# Tuning a nanobody against a bacterial response regulatory domain

Target, a bacterial response regulatory domain-containing protein: MNNKSVLICEDDEGIIDIAQIVLSDKGYSVICLVNSYNIYSVIEAKKPDLLILDLWISGTSGEEITRTLKADSTKKHIPVIIMSAHKNGPAIAREAGAEGFLRKPFDINELEEIVEQFL

Starting nanobody: QVQLQESGGGLVQAGSSLRLACAATGSIFKNAIMGWYRQAPGKQRGMVAIIKVGGSTNYADSVKGRFTISRDNAKNTVYLQMNSLKPEDTATYYCHARIISFEGDDVEKLEYWGQGTQVTVSS

Structure prediction before any mutation:
Amino acid sequence: MNNKSVLICEDDEGIIDIAQIVLSDKGYSVICLVNSYNIYSVIEAKKPDLLILDLWISGTSGEEITRTLKADSTKKHIPVIIMSAHKNGPAIAREAGAEGFLRKPFDINELEEIVEQFL
Amino acid sequence: QVQLQESGGGLVQAGSSLRLACAATGSIFKNAIMGWYRQAPGKQRGMVAIIKVGGSTNYADSVKGRFTISRDNAKNTVYLQMNSLKPEDTATYYCHARIISFEGDDVEKLEYWGQGTQVTVSS
Repeated sequence: MNNKSVLICEDDEGIIDIAQIVLSDKGYSVICLVNSYNIYSVIEAKKPDLLILDLWISGTSGEEITRTLKADSTKKHIPVIIMSAHKNGPAIAREAGAEGFLRKPFDINELEEIVEQFL
Repeated sequence: QVQLQESGGGLVQAGSSLRLACAATGSIFKNAIMGWYRQAPGKQRGMVAIIKVGGSTNYADSVKGRFTISRDNAKNTVYLQMNSLKPEDTATYYCHARIISFEGDDVEKLEYWGQGTQVTVSS
């Protein structure tokens, strides 16, 4: 029913499983990547409406991915939420141009609320 | 510093239309969920309409099909187009903004309210 899709790039299977359950229950299509090696081609093919990126993951960092997307006039419109447990995560996300930040660990309500802000 | 300023209220006859506007100051508008709430005397304040950053909307059942919320991010303004007004729409209408902000080192849920604008619909 919901035409909106969310791409999540996160290597923790527990986080992936919870995010898939929660976001699918809300009617979103969920695209999951456990590393970022192919993320740009997946974004191009799937055209997600929202990105949730772990800050540090195998491949290109969430910070660098965010900077790259926000520098691209065709992709900068896609909202980016950075996930991190790092103390400096909010500052890094802000400087990279992310629109949202989700501190790890988070509960189900926090995930729902931040996604609901954008979708 | 975020401030919300409503305009466009007034006294109208049933069946008329009004358009409310809410101008926001500060940097949070484009990333905030914006909305309109209303409160009649003796009643609780209730959601009328909300619009999310991506444009998705949600309406109270009592206004569906008659009211339309929209946002103009270039003007930092949210609108409520109110058609086919009824006496039961009489209320003070409040602009509301809510955001999960990460401007500091903390993530904070913040909300802001305007001062309200009166809408009175006579039969």

The site spans the target's helical P90, A93 and R94, the stretch from A98 to R103, and the C-terminal region from E113 to L119, with K4 and D49 nearby. The nanobody's CDR1 and CDR2 loops sit mainly at that C-terminal end, while CDR3 reaches across to target R94.

Numbering is sequential along each chain, not an antibody scheme, and residues belong to the binder unless marked "target". All structures and outcomes are computed, not measured: each change is judged by how a prediction rates the interface. Each variant is built on the best design so far, called the reference.

## 1. K52R+S56W

Q: In CDR2, K52 rests against target E116 and L119, and S56 hydrogen-bonds to the target L119 backbone. What do larger side chains do?

A: The variant ranks higher and becomes the reference. R52 hydrogen-bonds to the backbone of target E116 and L119, though it nears the like-charged target K4. W56 lies against target K4, D49 and L119. Either the new bonds or the broader packing could explain the gain.

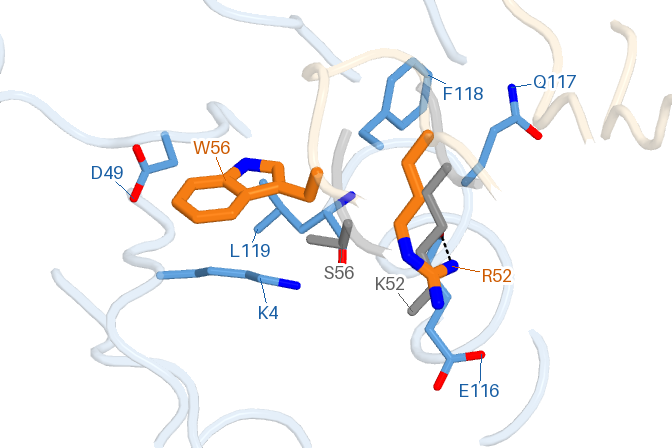
K52R+S56W near target K4, D49, E116 and L119, with old side chains gray, new ones orange and target residues blue. Dashes in these pictures mark polar contacts in a single prediction; the discussion ignores those that don't recur across predictions.

## 2. W56S+I99K

Q: W56 covers target K4, D49 and L119, while I99 in CDR3 only grazes target Q117. What if serine returns and lysine replaces isoleucine?

A: This design is predicted to bind more tightly, and both changes carry forward. S56 regains its backbone bond, and N31 meets target F118. R52 loses its bond to target L119 but no longer sits near target K4, possibly easing repulsion. K99 remains peripheral, so its contacts offer no explanation.

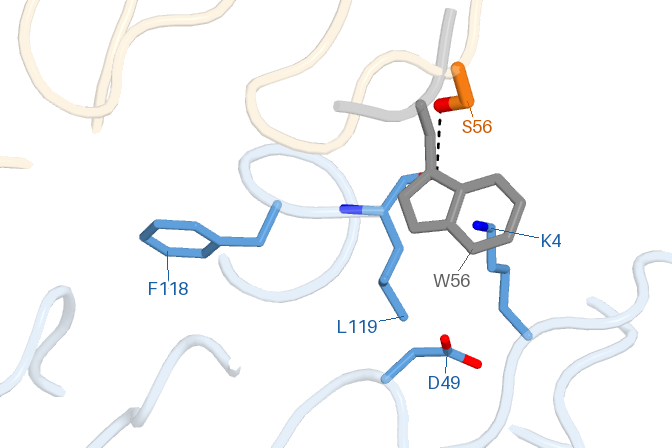
W56S beside target K4, D49, F118 and L119.

## 3. I100L+F102T

Q: In CDR3, I100 contacts target E113 and I114, and F102 nestles among target P90, A93, R94 and E99 to F101. Can leucine and threonine substitute?

A: The pair is predicted to be very damaging. L100 preserves its contacts, but T102 packs only against target G100 and F101. Losing the ring's broad coverage is the likelier cause.

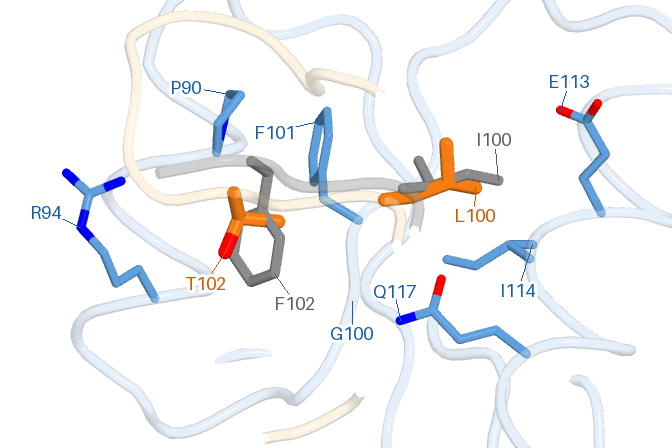
I100L+F102T with target P90, R94, F101, E113 and I114.

## 4. E103D+V107T

Q: The E103 backbone hydrogen-bonds to target R94, and V107, also in CDR3, leans on target F101. How do a shorter acid and an added hydroxyl fare?

A: They rank far lower, with no reliable binding arrangement to inspect. A polar group may suit the aromatic target F101 poorly, though either change could be responsible.

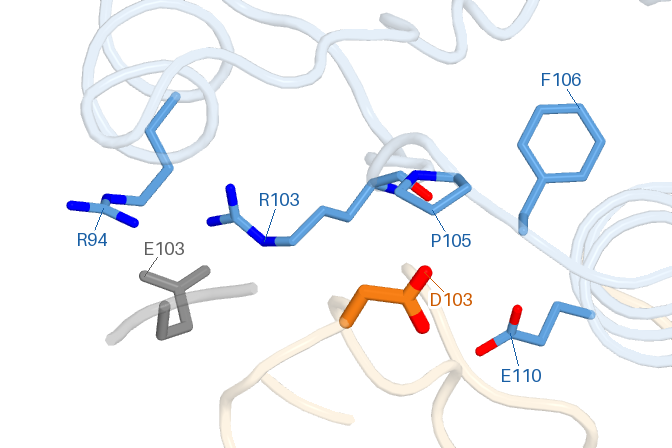
E103D laid onto the reference pose, near target R94 and R103.

## 5. V53A+S56W

Q: V53 in CDR2 touches target Q117 and F118, and S56 bonds to the target L119 backbone. What follows from shrinking one and enlarging the other?

A: The result is a better predicted binder and the new reference. A53 retains a backbone bond to target Q117 and contact with target F118, while W56 covers target K4 and L119. Elsewhere, R52 packs against target F118, and D106 forms a salt bridge with target R103. Since variant 2 improves while dropping tryptophan, its value may depend on its neighbours.

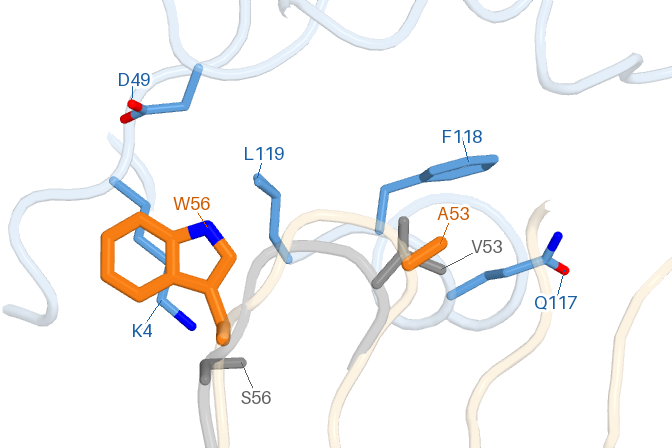
V53A+S56W with target K4, Q117, F118 and L119.

## 6. R52Y+I100V

Q: R52 hydrogen-bonds to the target E116 backbone and touches target F118 and L119, while I100 meets target E113 and I114. How do tyrosine and valine compare?

A: The variant is predicted to bind more weakly. Y52 lies along target E116 to L119 without the hydrogen bond, and V100 no longer reaches target E113. Either loss may matter.

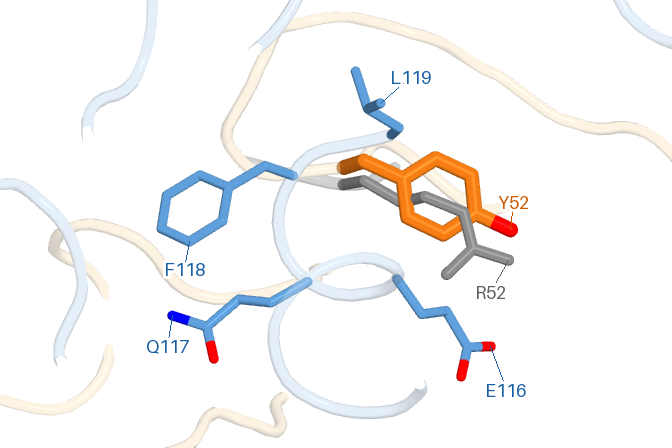
R52Y beside target E116 to L119.

## 7. E103D+D105G

Q: E103 and D105 bond through their backbones to target R94 and R103, respectively. What happens when both side chains are trimmed?

A: The changes are predicted to be tolerated, ranking about level, and the reference stays. Positions 103 to 105 lose their backbone bonds, suggesting these contribute little. This also points to V107T as the problem in variant 4, although the backgrounds differ.

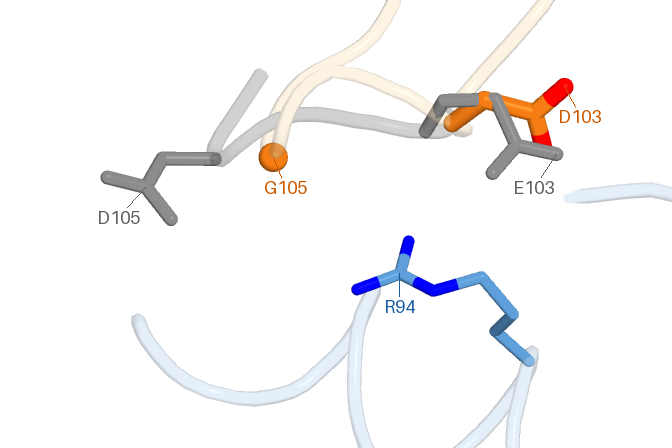
E103D+D105G near target R94.

## 8. R52F+I100P

Q: R52 bonds to the target E116 backbone, and the I100 backbone bonds to target Q117. What do phenylalanine and proline bring?

A: They are predicted to destabilize the complex greatly, and the nanobody's placement is uncertain. Phenylalanine's side chain cannot donate a hydrogen bond, while proline lacks a backbone NH and restricts loop shape, so both are plausible causes.

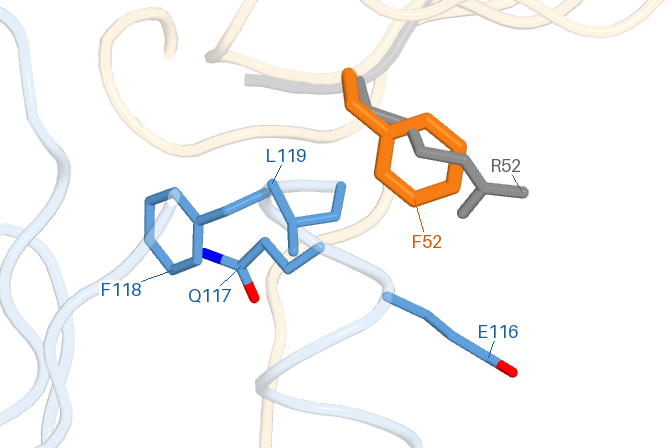
R52F laid onto the reference pose, beside target E116 to L119.

## 9. R52H+D106L

Q: R52 engages target E116, F118 and L119, and D106 in CDR3 pairs with target R103. How do histidine and leucine perform?

A: This is a much poorer predicted binder. H52 keeps the bond to target E116, but L106 finds no lasting contact, and E103 loses its bond to target R94. The missing salt bridge may contribute, as may histidine's shorter, mostly neutral side chain.

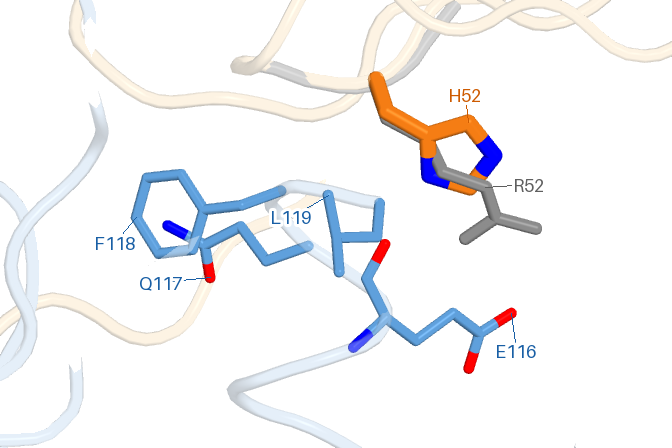
R52H with target E116 to L119.

## 10. N31V+R52T

Q: N31 in CDR1 bonds to the target E99 backbone and touches target F118, while R52 bonds to the target E116 backbone. Do short, branched residues suit these places?

A: The variant ranks far lower and yields no dependable model of the complex. Valine cannot make asparagine's side-chain bond, and threonine probably lacks arginine's reach.

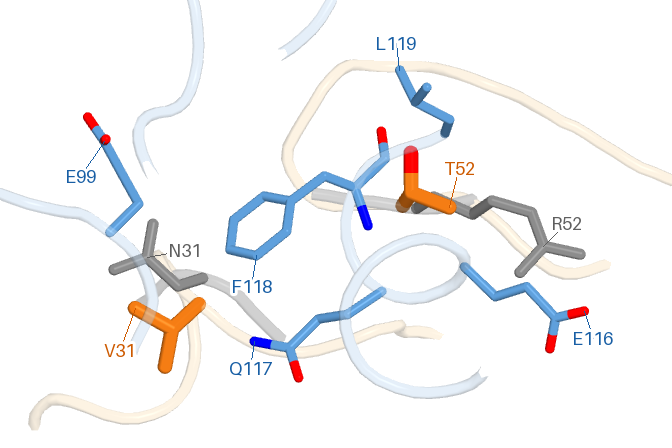
N31V+R52T laid onto the reference pose, near target E99 and E116 to L119.

## 11. A53V+F102Y

Q: A53 touches target F118, and F102 sits between target P90, R94 and F101. What does slightly more bulk at each do?

A: Predicted binding is weaker. V53 regains contact with target Q117, and Y102 adds hydrogen bonds to the backbone of target R94 and A98. However, its packing with target E99 disappears, as does the D106 salt bridge. The new bonds may not repay the cost of burying a hydroxyl.

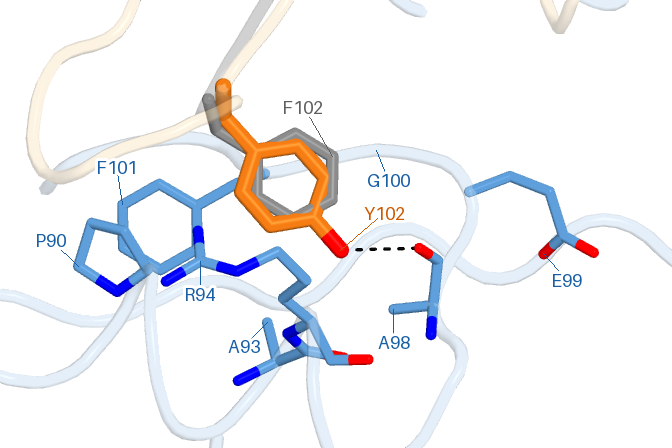
F102Y among target P90, A93, R94, A98 and F101.

## 12. A53G+D105E

Q: A53 rests on target F118, and the D105 backbone bonds to target R103. What if one loses its methyl group and the other lengthens?

A: The design falls far below the reference in rank. Both backbone bonds at these positions persist, but G53 loses contact with target F118, and N31 and R52 lose their bonds to target E99 and E116. Glycine's flexibility may loosen this patch, though D105E could share the blame.

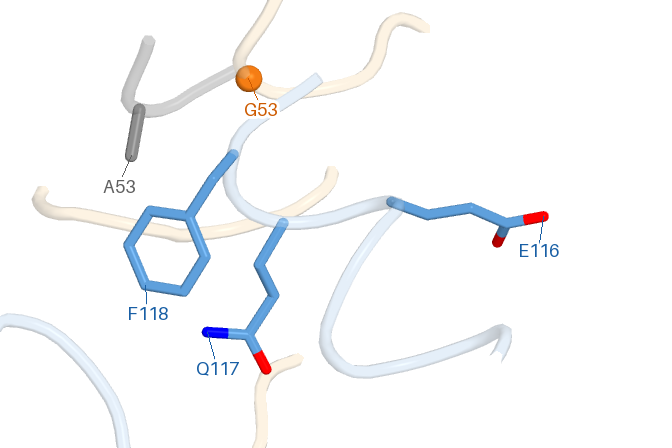
A53G beside target E116, Q117 and F118.

## 13. I100G+F102Y

Q: I100 lies against target E113 and I114, and F102 against the target P90 to F101 patch. How does glycine combine with tyrosine?

A: The combination is predicted to be severely damaging, leaving the binding geometry unresolved. F102Y accompanies a smaller drop in variant 11, so removing isoleucine's nonpolar bulk probably adds to the harm.

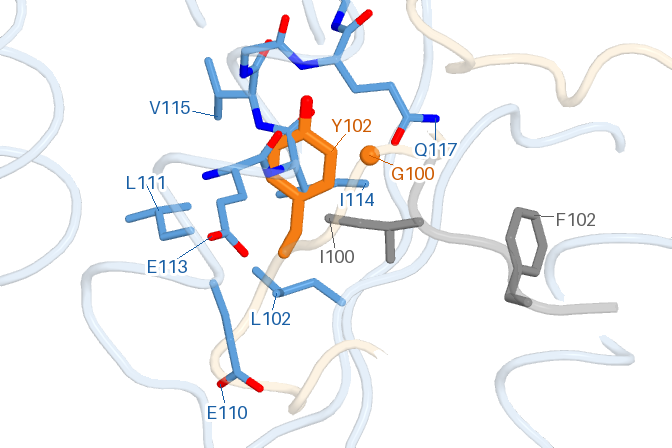
I100G+F102Y laid onto the reference pose, with target E113, I114 and Q117.

## 14. K99T+F102D

Q: K99 only brushes target Q117, whereas F102 contacts target P90, A93, F101 and their neighbours. What do threonine and aspartate do here?

A: The nanobody is predicted to bind far more weakly and cannot be placed with confidence. A small, charged side chain in a largely nonpolar hollow is the likelier culprit, although K99T is not tested alone.

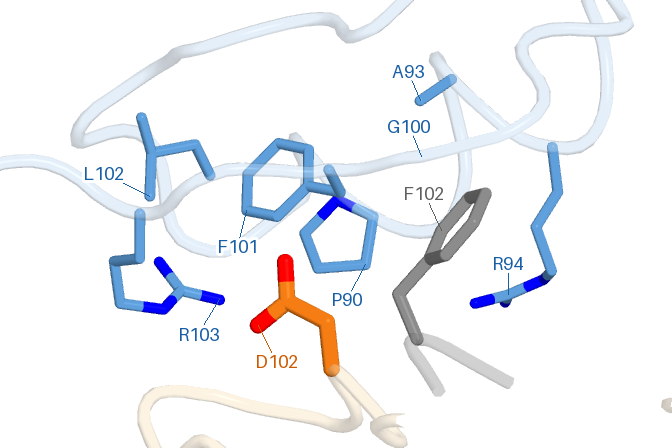
F102D laid onto the reference pose, among target P90, A93, R94 and F101.

## 15. I33T+A53V

Q: I33 in CDR1 leans on target Q117, and A53 on target F118. What comes of making one polar and the other larger?

A: This variant ranks lower. T33 trades packing for a hydrogen bond to the target Q117 backbone, V53 touches target Q117 and F118, and N31 loses contact with target F118. Together with variants 5 and 11, this suggests alanine fits position 53 better, without isolating its effect.

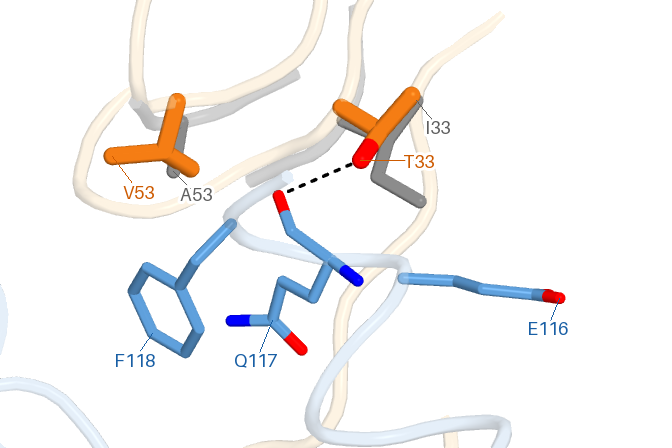
I33T+A53V with target E116, Q117 and F118.

## 16. I33H+V107I

Q: I33 contacts target Q117, and V107 contacts target F101. How does the interface respond to a polar ring and an extra methyl group?

A: A large destabilization is predicted, with no trustworthy pose. Either residue might crowd a close fit, but there are no contacts to confirm this.

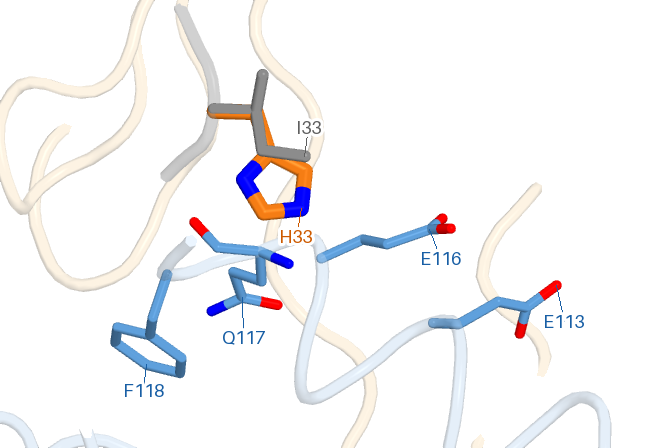
I33H laid onto the reference pose, near target E113 and E116 to F118.

## The final design and what the target favors

The best design is variant 5, which carries K52R+V53A+S56W+I99K and ranks far higher than the start.

Final sequence: QVQLQESGGGLVQAGSSLRLACAATGSIFKNAIMGWYRQAPGKQRGMVAIIRAGGWTNYADSVKGRFTISRDNAKNTVYLQMNSLKPEDTATYYCHARKISFEGDDVEKLEYWGQGTQVTVSS

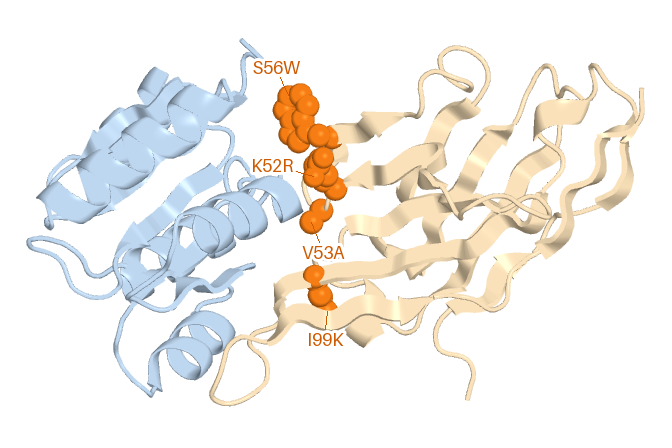
The final complex, with the target pale blue, the binder pale orange and side chains that differ from the start as orange spheres.

Because changes come in pairs, preferences at single positions remain inferences. In CDR3, the predictions favor nonpolar packing: phenylalanine at 102 between target P90 and F101, isoleucine at 100 against target E113 and I114, and valine at 107 on target F101. D106 and K109 supply complementary charges for target R103 and E113, while positions 103 and 105 tolerate the smaller pair tried.

Around the target's C-terminus, the predictions favor hydrogen-bond donors N31 and R52, nonpolar I33, and a small alanine at 53, whose backbone joins that of G54 in bonding to target Q117 and F118. Serine and tryptophan both appear at 56 in improved designs.

The predictions argue against polar or charged replacements at 102, glycine at 53 or 100, proline at 100, and giving up R52 or D106. Extra hydrogen bonds alone do not ensure tighter predicted binding when packing is lost.